# Designing a minibinder for a DUF5062 domain-containing protein

The target is a DUF5062 domain-containing protein, possibly just one domain of it. Its site is formed by helices and loops, with nonpolar side chains among polar and charged ones.

Target sequence: MSKSSKLHNEDKLVKKALEIAGKMAKMQGFDLPQSPQPVKVKAIYLFLVDAKQITPLPESKLDGANIKHRLALWIHNALPDNDPLK

Starting binder, 89 residues: NNSSEKIRLIIINVMMEFLLFLLKQGFSDEEMEIFMKEFRKYIEEEMKEHGEEPEDEEELEEFFERVYKKFLKSKEYKEALEEIKKERQ

Predicted complex (target, then binder):
């Protein structure tokens, strides 16, 4: 029930985060792999770390689920309070 | 070179600041893309008009923050905003 609990609509928040941050990364010339999806997700995470939007995960916790959770938290904070995904 | 990389990263940071501003306003993905392209173009024109780049990282950051604040008051931003509002009707 603490800091590691999933957000309401977390899977949809992840999709939104990937869409928004992926477009921004491409606009800035960051080369995003097209596939496989876990590699693309990690590349977008690293872009957001470089842009100082996400504090990097410790190596012991650097996995797909923890990355997705960090993406969901990032976009949740950025969206307006009345967004349907909140 | 080091100067080029520093400028690139600072531009990324200020464009991300604008992106977060747009997200908080509730613009669609397509609308945000229009704004982001306008802001990038505005940054490029401001750099060309001044011709000189600040020497250190802190001065570069201050320069691009001023450019961002000028953009929010600019006719370019206001015209993009008005056009988006007309399309919503």
């Amino acid at each position: 029930m603490s800091k590691s609990s999933k957000l309401h609509n977390e899977d949809k928040l992840v999709k939104k985060a990937l869409e928004i941050a992926g477009k921004m990364a491409k606009m800035q010339g960051f080369d995003l792999p097209q596939s496989p999806q876990p590699v693309k997700v990690k590349a977008i995470y690293l872009f957001l770390v470089d842009a100082k939007q996400i504090t990097p995960l410790p190596e012991s916790k650097l996995d797909g689920a923890n990355i997705k959770h960090r993406l969901a938290l990032w976009i949740h904070n950025a969206l307006p309070d009345n967004d349907p995904l909140k | 070179n080091n100067s080029s990389e520093k400028i690139r990263l600072i531009i990324i940071n200020v464009m991300m600041e604008f992106l977060l501003f747009l997200l908080k306003q509730g613009f669609s993905d397509e609308e945000m893309e229009i704004f982001m392209k306008e802001f990038r173009k505005y940054i490029e024109e401001e750099m060309k008009e001044h011709g000189e780049e600040p020497e250190d990282e802190e001065e570069l950051e201050e320069f691009f923050e001023r450019v961002y604040k000028k953009f929010l008051k600019s006719k370019e931003y206001k015209e993009a905003l008005e056009e988006i509002k007309k399309e919503r009707q």

Every structure here is a computer model, and every gain, loss or tie in binding is calculated rather than measured. Each variant is made from the best design so far and compared with it. Replacements always refer to the binder.

## 1. L19M

Problem: What does L19M do in the binder's first helix?

Solution: Predicted affinity is lower. Leu19 rests against target Ile20 and Met24, whereas methionine trades Ile20 for Lys23. Branched leucine may fit this nonpolar patch more snugly than a flexible chain.

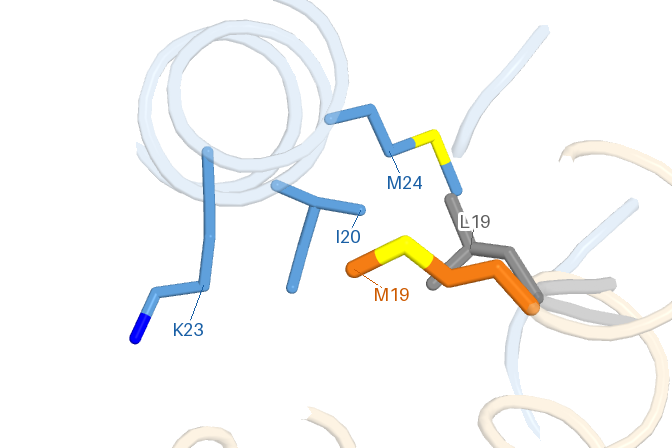
L19M near target Ile20, Lys23 and Met24, with the old side chain gray, the new one orange and target residues blue. Here and below, any dashes link polar atoms that lie close in one sampled model; the text follows the consensus of the predictions, so the two can differ.

## 2. E5R

Problem: Does reversing a charge with E5R, early in the first helix, matter?

Solution: It is predicted to be harmless, though no improvement. Neither side chain keeps a contact with the target, which probably explains the tie.

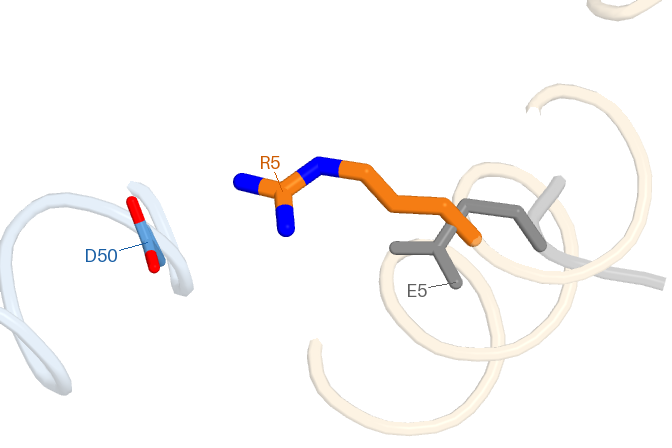
E5R with target Asp50.

## 3. K37I

Problem: How does K37I fare in the second helix?

Solution: Predicted affinity is about the same. Lys37 only grazes target Met27, and isoleucine makes no lasting contact, so its nonpolar surface seems to go unused.

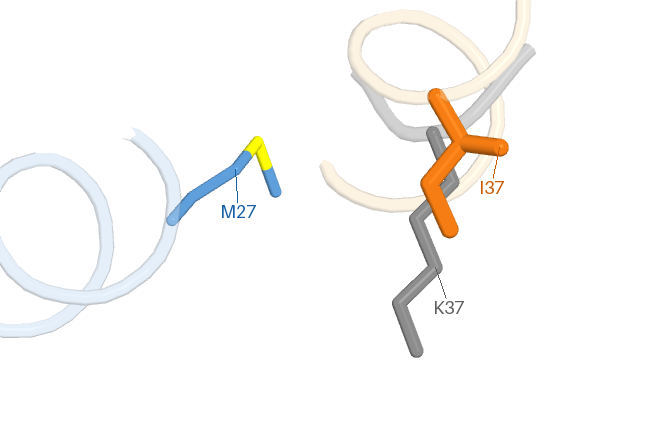
K37I with target Met27.

## 4. R40Y

Problem: What follows from R40Y, further along that helix?

Solution: The replacement is predicted to be harmful. Arg40 hydrogen-bonds to target Gln28 and the backbone of Met27, while tyrosine merely brushes Gln28. Binder Met16 also loses target Phe47, so the rigid ring may disturb the wider fit.

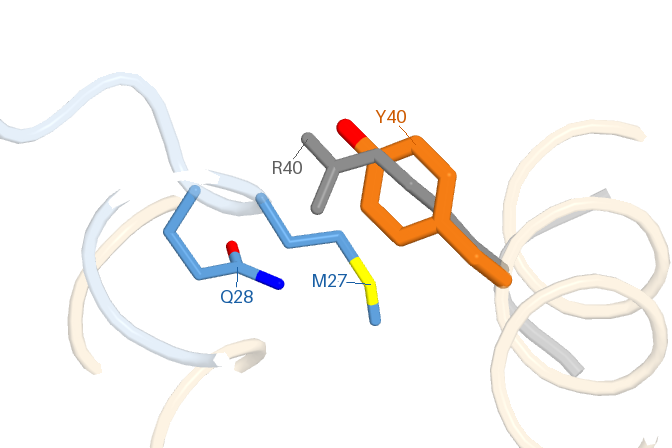
R40Y with target Met27 and Gln28.

## 5. L23V

Problem: What happens when L23V shortens a first-helix side chain?

Solution: Predicted affinity is far lower. Leu23 lies against target Ile20 and Ala78, and with valine the binder cannot be placed reliably. Leucine's reach may be needed to span this patch.

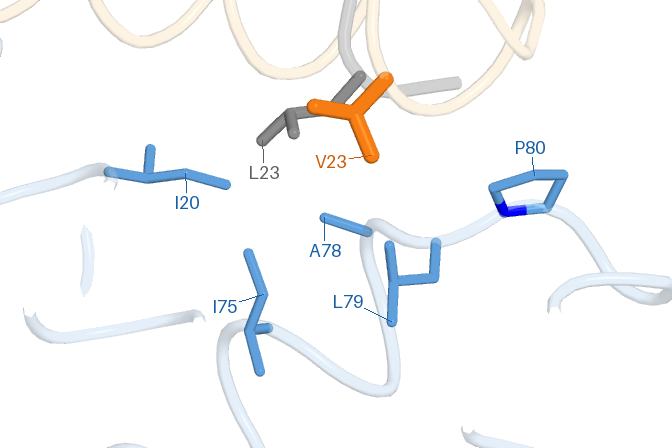
L23V with target Ile20, Ile75, Ala78, Leu79 and Pro80.

## 6. K24I

Problem: What about K24I, next door?

Solution: This is predicted to be harmful. Lys24 hydrogen-bonds to the backbone of target Asn77 and Leu79, despite the nearby positive charge of target Lys86. Isoleucine touches Ala78 and Leu79 instead, and the binder shifts, pulling its Ile12 from target Gln28 and Phe47. Those hydrogen bonds probably help position the helix.

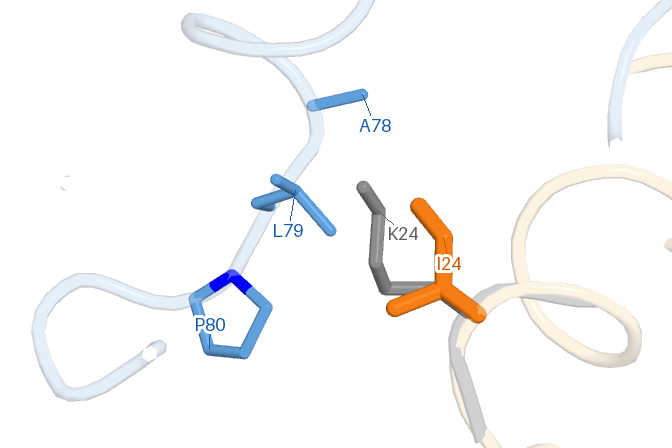
K24I with target Ala78, Leu79 and Pro80, the old binder laid onto the new pose.

## 7. L19Y+L23A

Problem: How does L19Y+L23A, enlarging one side chain and shrinking another, turn out?

Solution: Predicted affinity falls sharply. The leucines had covered target Ile20, Met24 and Ala78, and now no trustworthy arrangement emerges. Tyrosine may crowd the interface and alanine may leave a gap, but their effects cannot be separated.

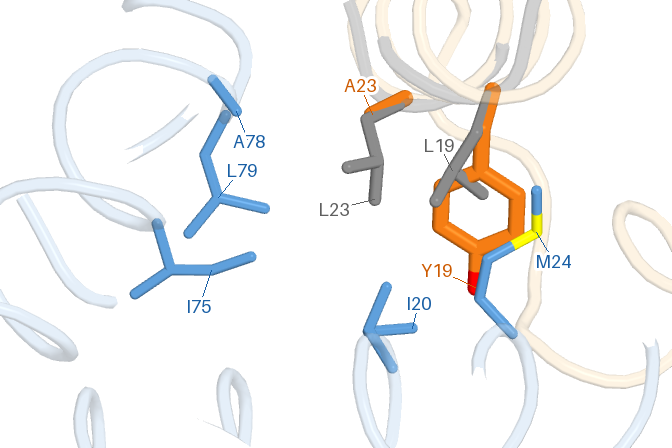
L19Y+L23A with target Ile20, Met24, Ile75, Ala78 and Leu79, the variant laid onto the earlier design's pose.

## 8. L19R

Problem: What does a positive charge from L19R bring?

Solution: It is predicted to be very harmful, and the binder's placement becomes uncertain. Target Ile20 and Met24, which leucine covers, offer a charge no partner, and burying arginine there is probably costly.

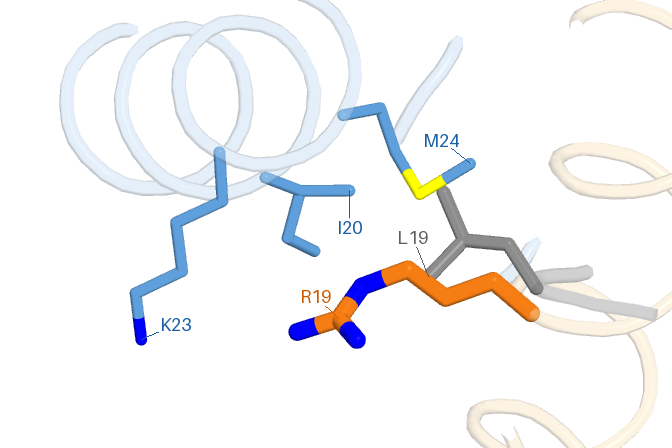
L19R with target Ile20, Lys23 and Met24.

## 9. D29L

Problem: What is the effect of D29L in the second helix?

Solution: Predicted affinity is higher, making this the best design so far. Asp29 forms a salt bridge with target Lys16 but sits near the like charge of Glu19. Leucine instead lies against target Ile20, Met27 and Lys23, whose long side chain is mostly hydrocarbon. Added packing and relief from repulsion plausibly outweigh the lost bridge.

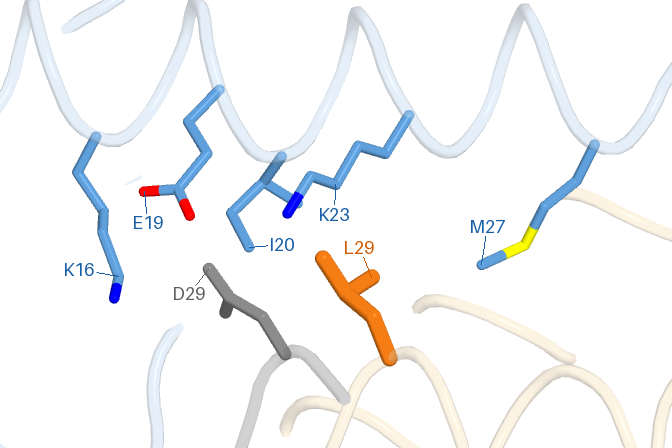
D29L with target Lys16, Glu19, Ile20, Lys23 and Met27.

## 10. L20V+R40Q

Problem: With Leu29 in place, how does L20V+R40Q fare across the two helices?

Solution: The pair is predicted to be helpful, and both replacements are kept. Leu20 presses against target Gln53 and Trp74, while valine only skims Gln53 and Ala78. Arg40 has no stable contact in this background, and glutamine lightly meets target Met27 and Gln28.

Meanwhile, binder Ile12 reaches target Phe47, and binder Met16 reaches Trp74. Smaller side chains may let the helix settle, though neither replacement can be credited from this variant alone.

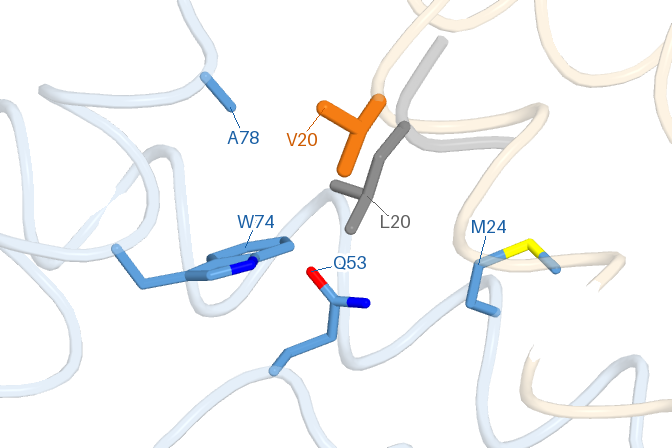
L20V with target Met24, Gln53, Trp74 and Ala78.

## 11. R8K+L19M

Problem: What comes of R8K+L19M in the first helix?

Solution: Predicted affinity drops. Lysine loses Arg8's hydrogen bond to the backbone of target Gln28, and Met19 leaves target Ile20 for Met27 and Gln28, keeping Met24. The newly gained Phe47 and Trp74 contacts disappear. L19M was unfavorable alone, but R8K may contribute too.

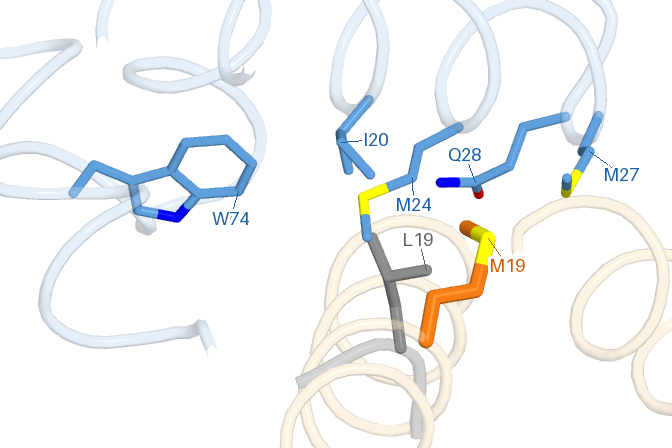
L19M with target Ile20, Met24, Met27, Gln28 and Trp74.

## 12. Q40M

Problem: Does it matter if Q40M makes position 40 nonpolar?

Solution: It is predicted to be harmless, without a gain, so Gln40 stays. Glutamine grazes target Met27 and Gln28, and methionine only Gln28. This marginal position appears to accept either flexible chain.

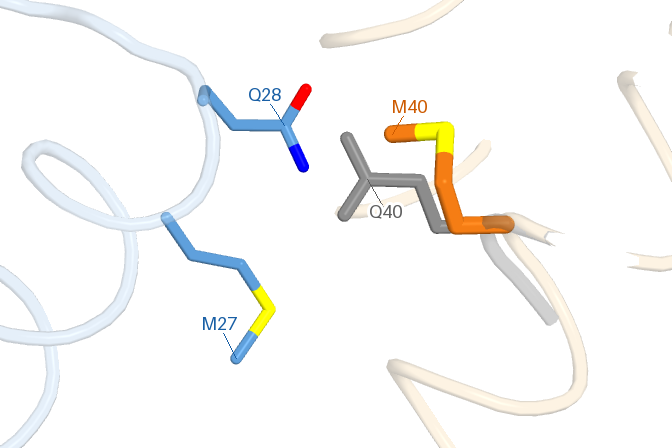
Q40M with target Met27 and Gln28.

## 13. M16I+L23I

Problem: How do the isoleucines of M16I+L23I perform in the first helix?

Solution: Predicted affinity is much lower. Ile16 keeps target Met24, Phe47 and Gln53 but loses Trp74, while Ile23 adds target Ile20 and Leu79 to Ile75 and Ala78. These contacts hardly explain so large a drop. Isoleucine branches close to the backbone and suits helices less well, which could matter at either position.

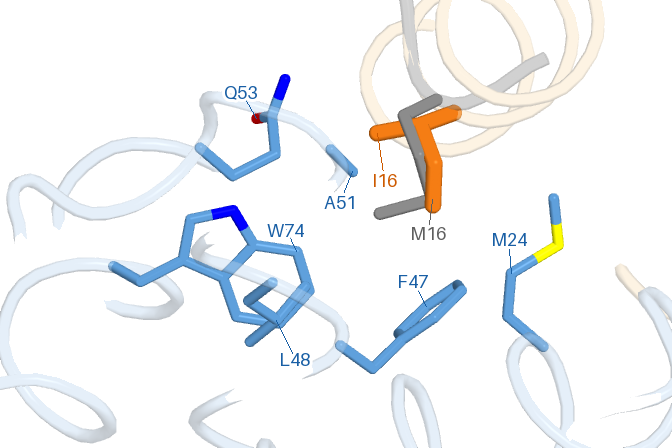
M16I with target Met24, Phe47, Leu48, Ala51, Gln53 and Trp74.

## 14. E17D

Problem: What changes when E17D shortens an acidic side chain in the first helix?

Solution: This is predicted to be helpful and joins the best design so far. Glu17 has no regular partner, whereas aspartate hydrogen-bonds to target Gln53. The shorter chain probably presents its carboxylate at a better distance. Binder Val20 also settles against target Ala78, although binder Arg8 loses its hydrogen bond.

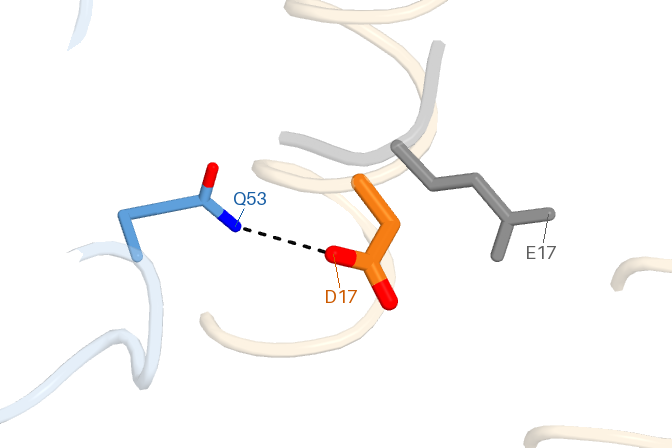
E17D with target Gln53.

## 15. M16L+V20L

Problem: With Asp17 present, what does M16L+V20L do?

Solution: Predicted affinity is lower. Leu16 gains target Trp74 but gives up Phe47 and Ala51, and Leu20 adds Trp74 to valine's Ala78 contact. Binder Lys24 loses its bond to the target Asn77 backbone. Either leucine could be nudging the helix out of place.

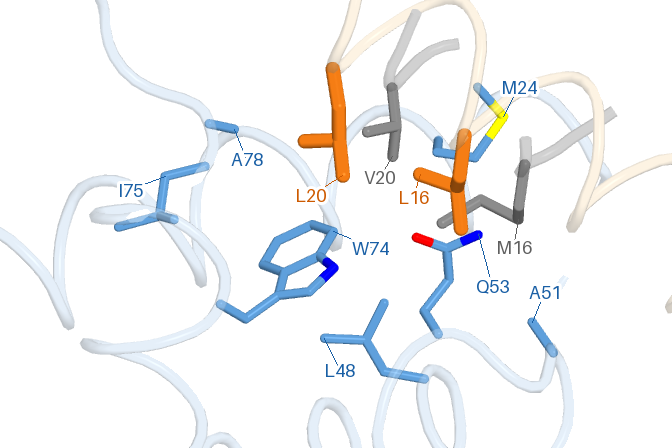
M16L+V20L with target Met24, Leu48, Ala51, Gln53, Trp74, Ile75 and Ala78.

## 16. V20L

Problem: And V20L by itself?

Solution: It is predicted to be harmful. Position 20 moves from target Ala78 to Trp74, and binder Asn13 and Met16 lose target Ala51. The smaller valine seems to seat the helix better, which suggests that L20V contributed to variant 10's gain.

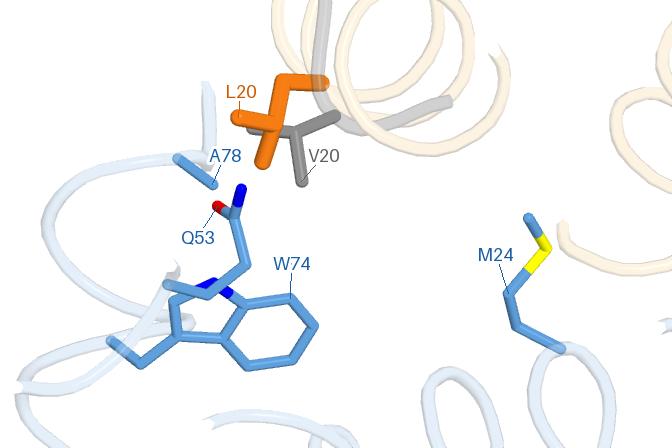
V20L with target Met24, Gln53, Trp74 and Ala78.

## 17. M16L

Problem: What of M16L alone?

Solution: Predicted affinity again declines. Leucine retains target Met24, Phe47 and Gln53 but misses Ala51, and binder Leu23 loses target Met24 and Leu79. Methionine's long, unbranched chain probably follows this surface more closely.

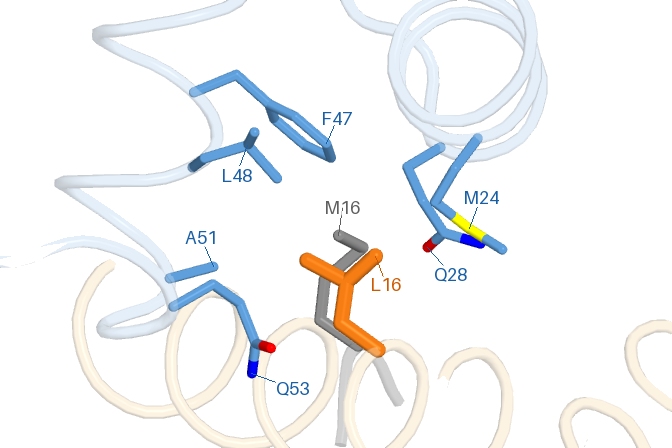
M16L with target Met24, Gln28, Phe47, Leu48, Ala51 and Gln53.

## 18. L19M+V20L

Problem: How do the neighboring replacements L19M+V20L combine?

Solution: Together they are predicted to be very harmful. Met19 adds target Ile20 to Met24, Leu20 swaps target Ala78 for Trp74, and binder Asp17 loses its bond to target Gln53. The fall exceeds that of V20L alone, so methionine apparently adds a cost despite touching Ile20.

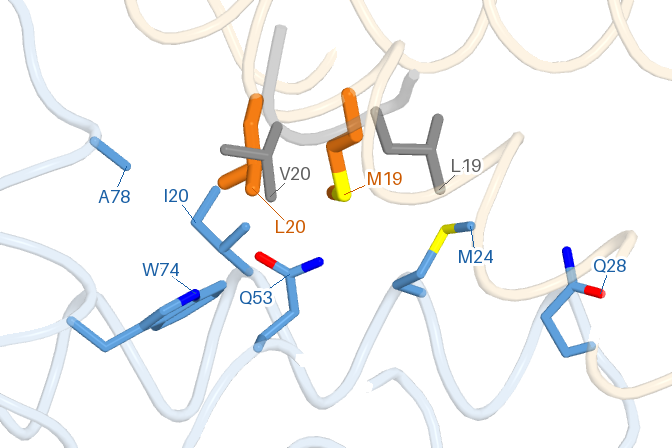
L19M+V20L with target Ile20, Met24, Gln28, Gln53, Trp74 and Ala78.

## 19. I12R

Problem: What results from I12R in the first helix?

Solution: Predicted affinity is lower. Ile12 nestles against target Phe30 and Phe47, while arginine keeps only Phe30. A compact nonpolar side chain seems to suit these rings better than a long charged one.

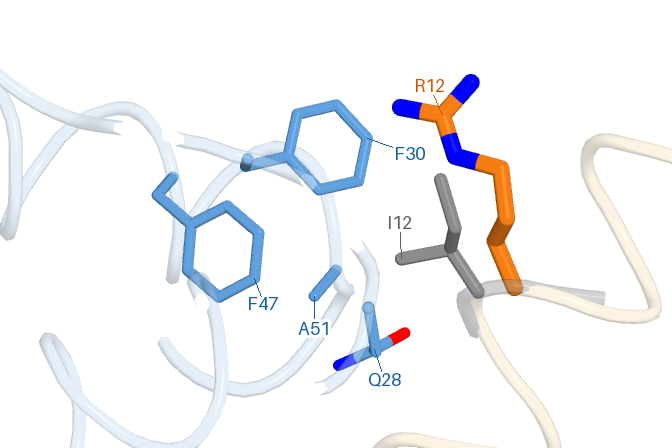
I12R with target Gln28, Phe30, Phe47 and Ala51.

## What this target wants from a binder

The best design overall is variant 14, carrying E17D+L20V+D29L+R40Q. Its predicted affinity is far higher than the starting binder's, and its interface is modelled with confidence.

Final sequence: NNSSEKIRLIIINVMMDFLVFLLKQGFSLEEMEIFMKEFQKYIEEEMKEHGEEPEDEEELEEFFERVYKKFLKSKEYKEALEEIKKERQ

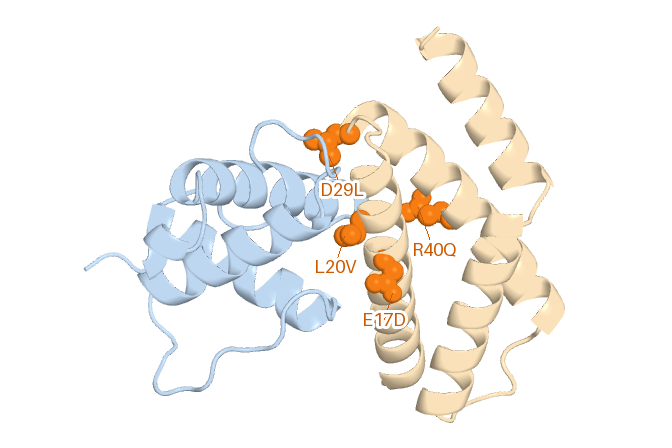
The whole final complex, with the target pale blue, the binder pale orange and side chains that differ from the start as orange spheres.

The predictions favor a closely fitted nonpolar face on the binder's first helix. Ile12 meets target Phe30 and Phe47, flexible Met16 spans Met24, Phe47, Ala51 and Gln53, and Leu19 covers Met24. Small Val20 sits against target Ala78, and Leu23 reaches Met24, Ala78 and Leu79. From the second helix, Leu29 extends the packing to target Ile20, Lys23 and Met27.

Polar groups are favored where they find partners: Asp17 with target Gln53, and Lys24 with the target's Asn77 and Leu79 backbone and, through a salt bridge, Asp81. Binder positions 5 and 37 tolerate the replacements tried, and position 40 accepts glutamine or methionine.

The predictions argue against arginine at binder positions 12 or 19, valine at 23, isoleucine at 24 and tyrosine at 40. Even mild replacements, such as leucine at 16 or 20 and methionine at 19, lower predicted affinity, so shape appears to matter here as well as nonpolar character.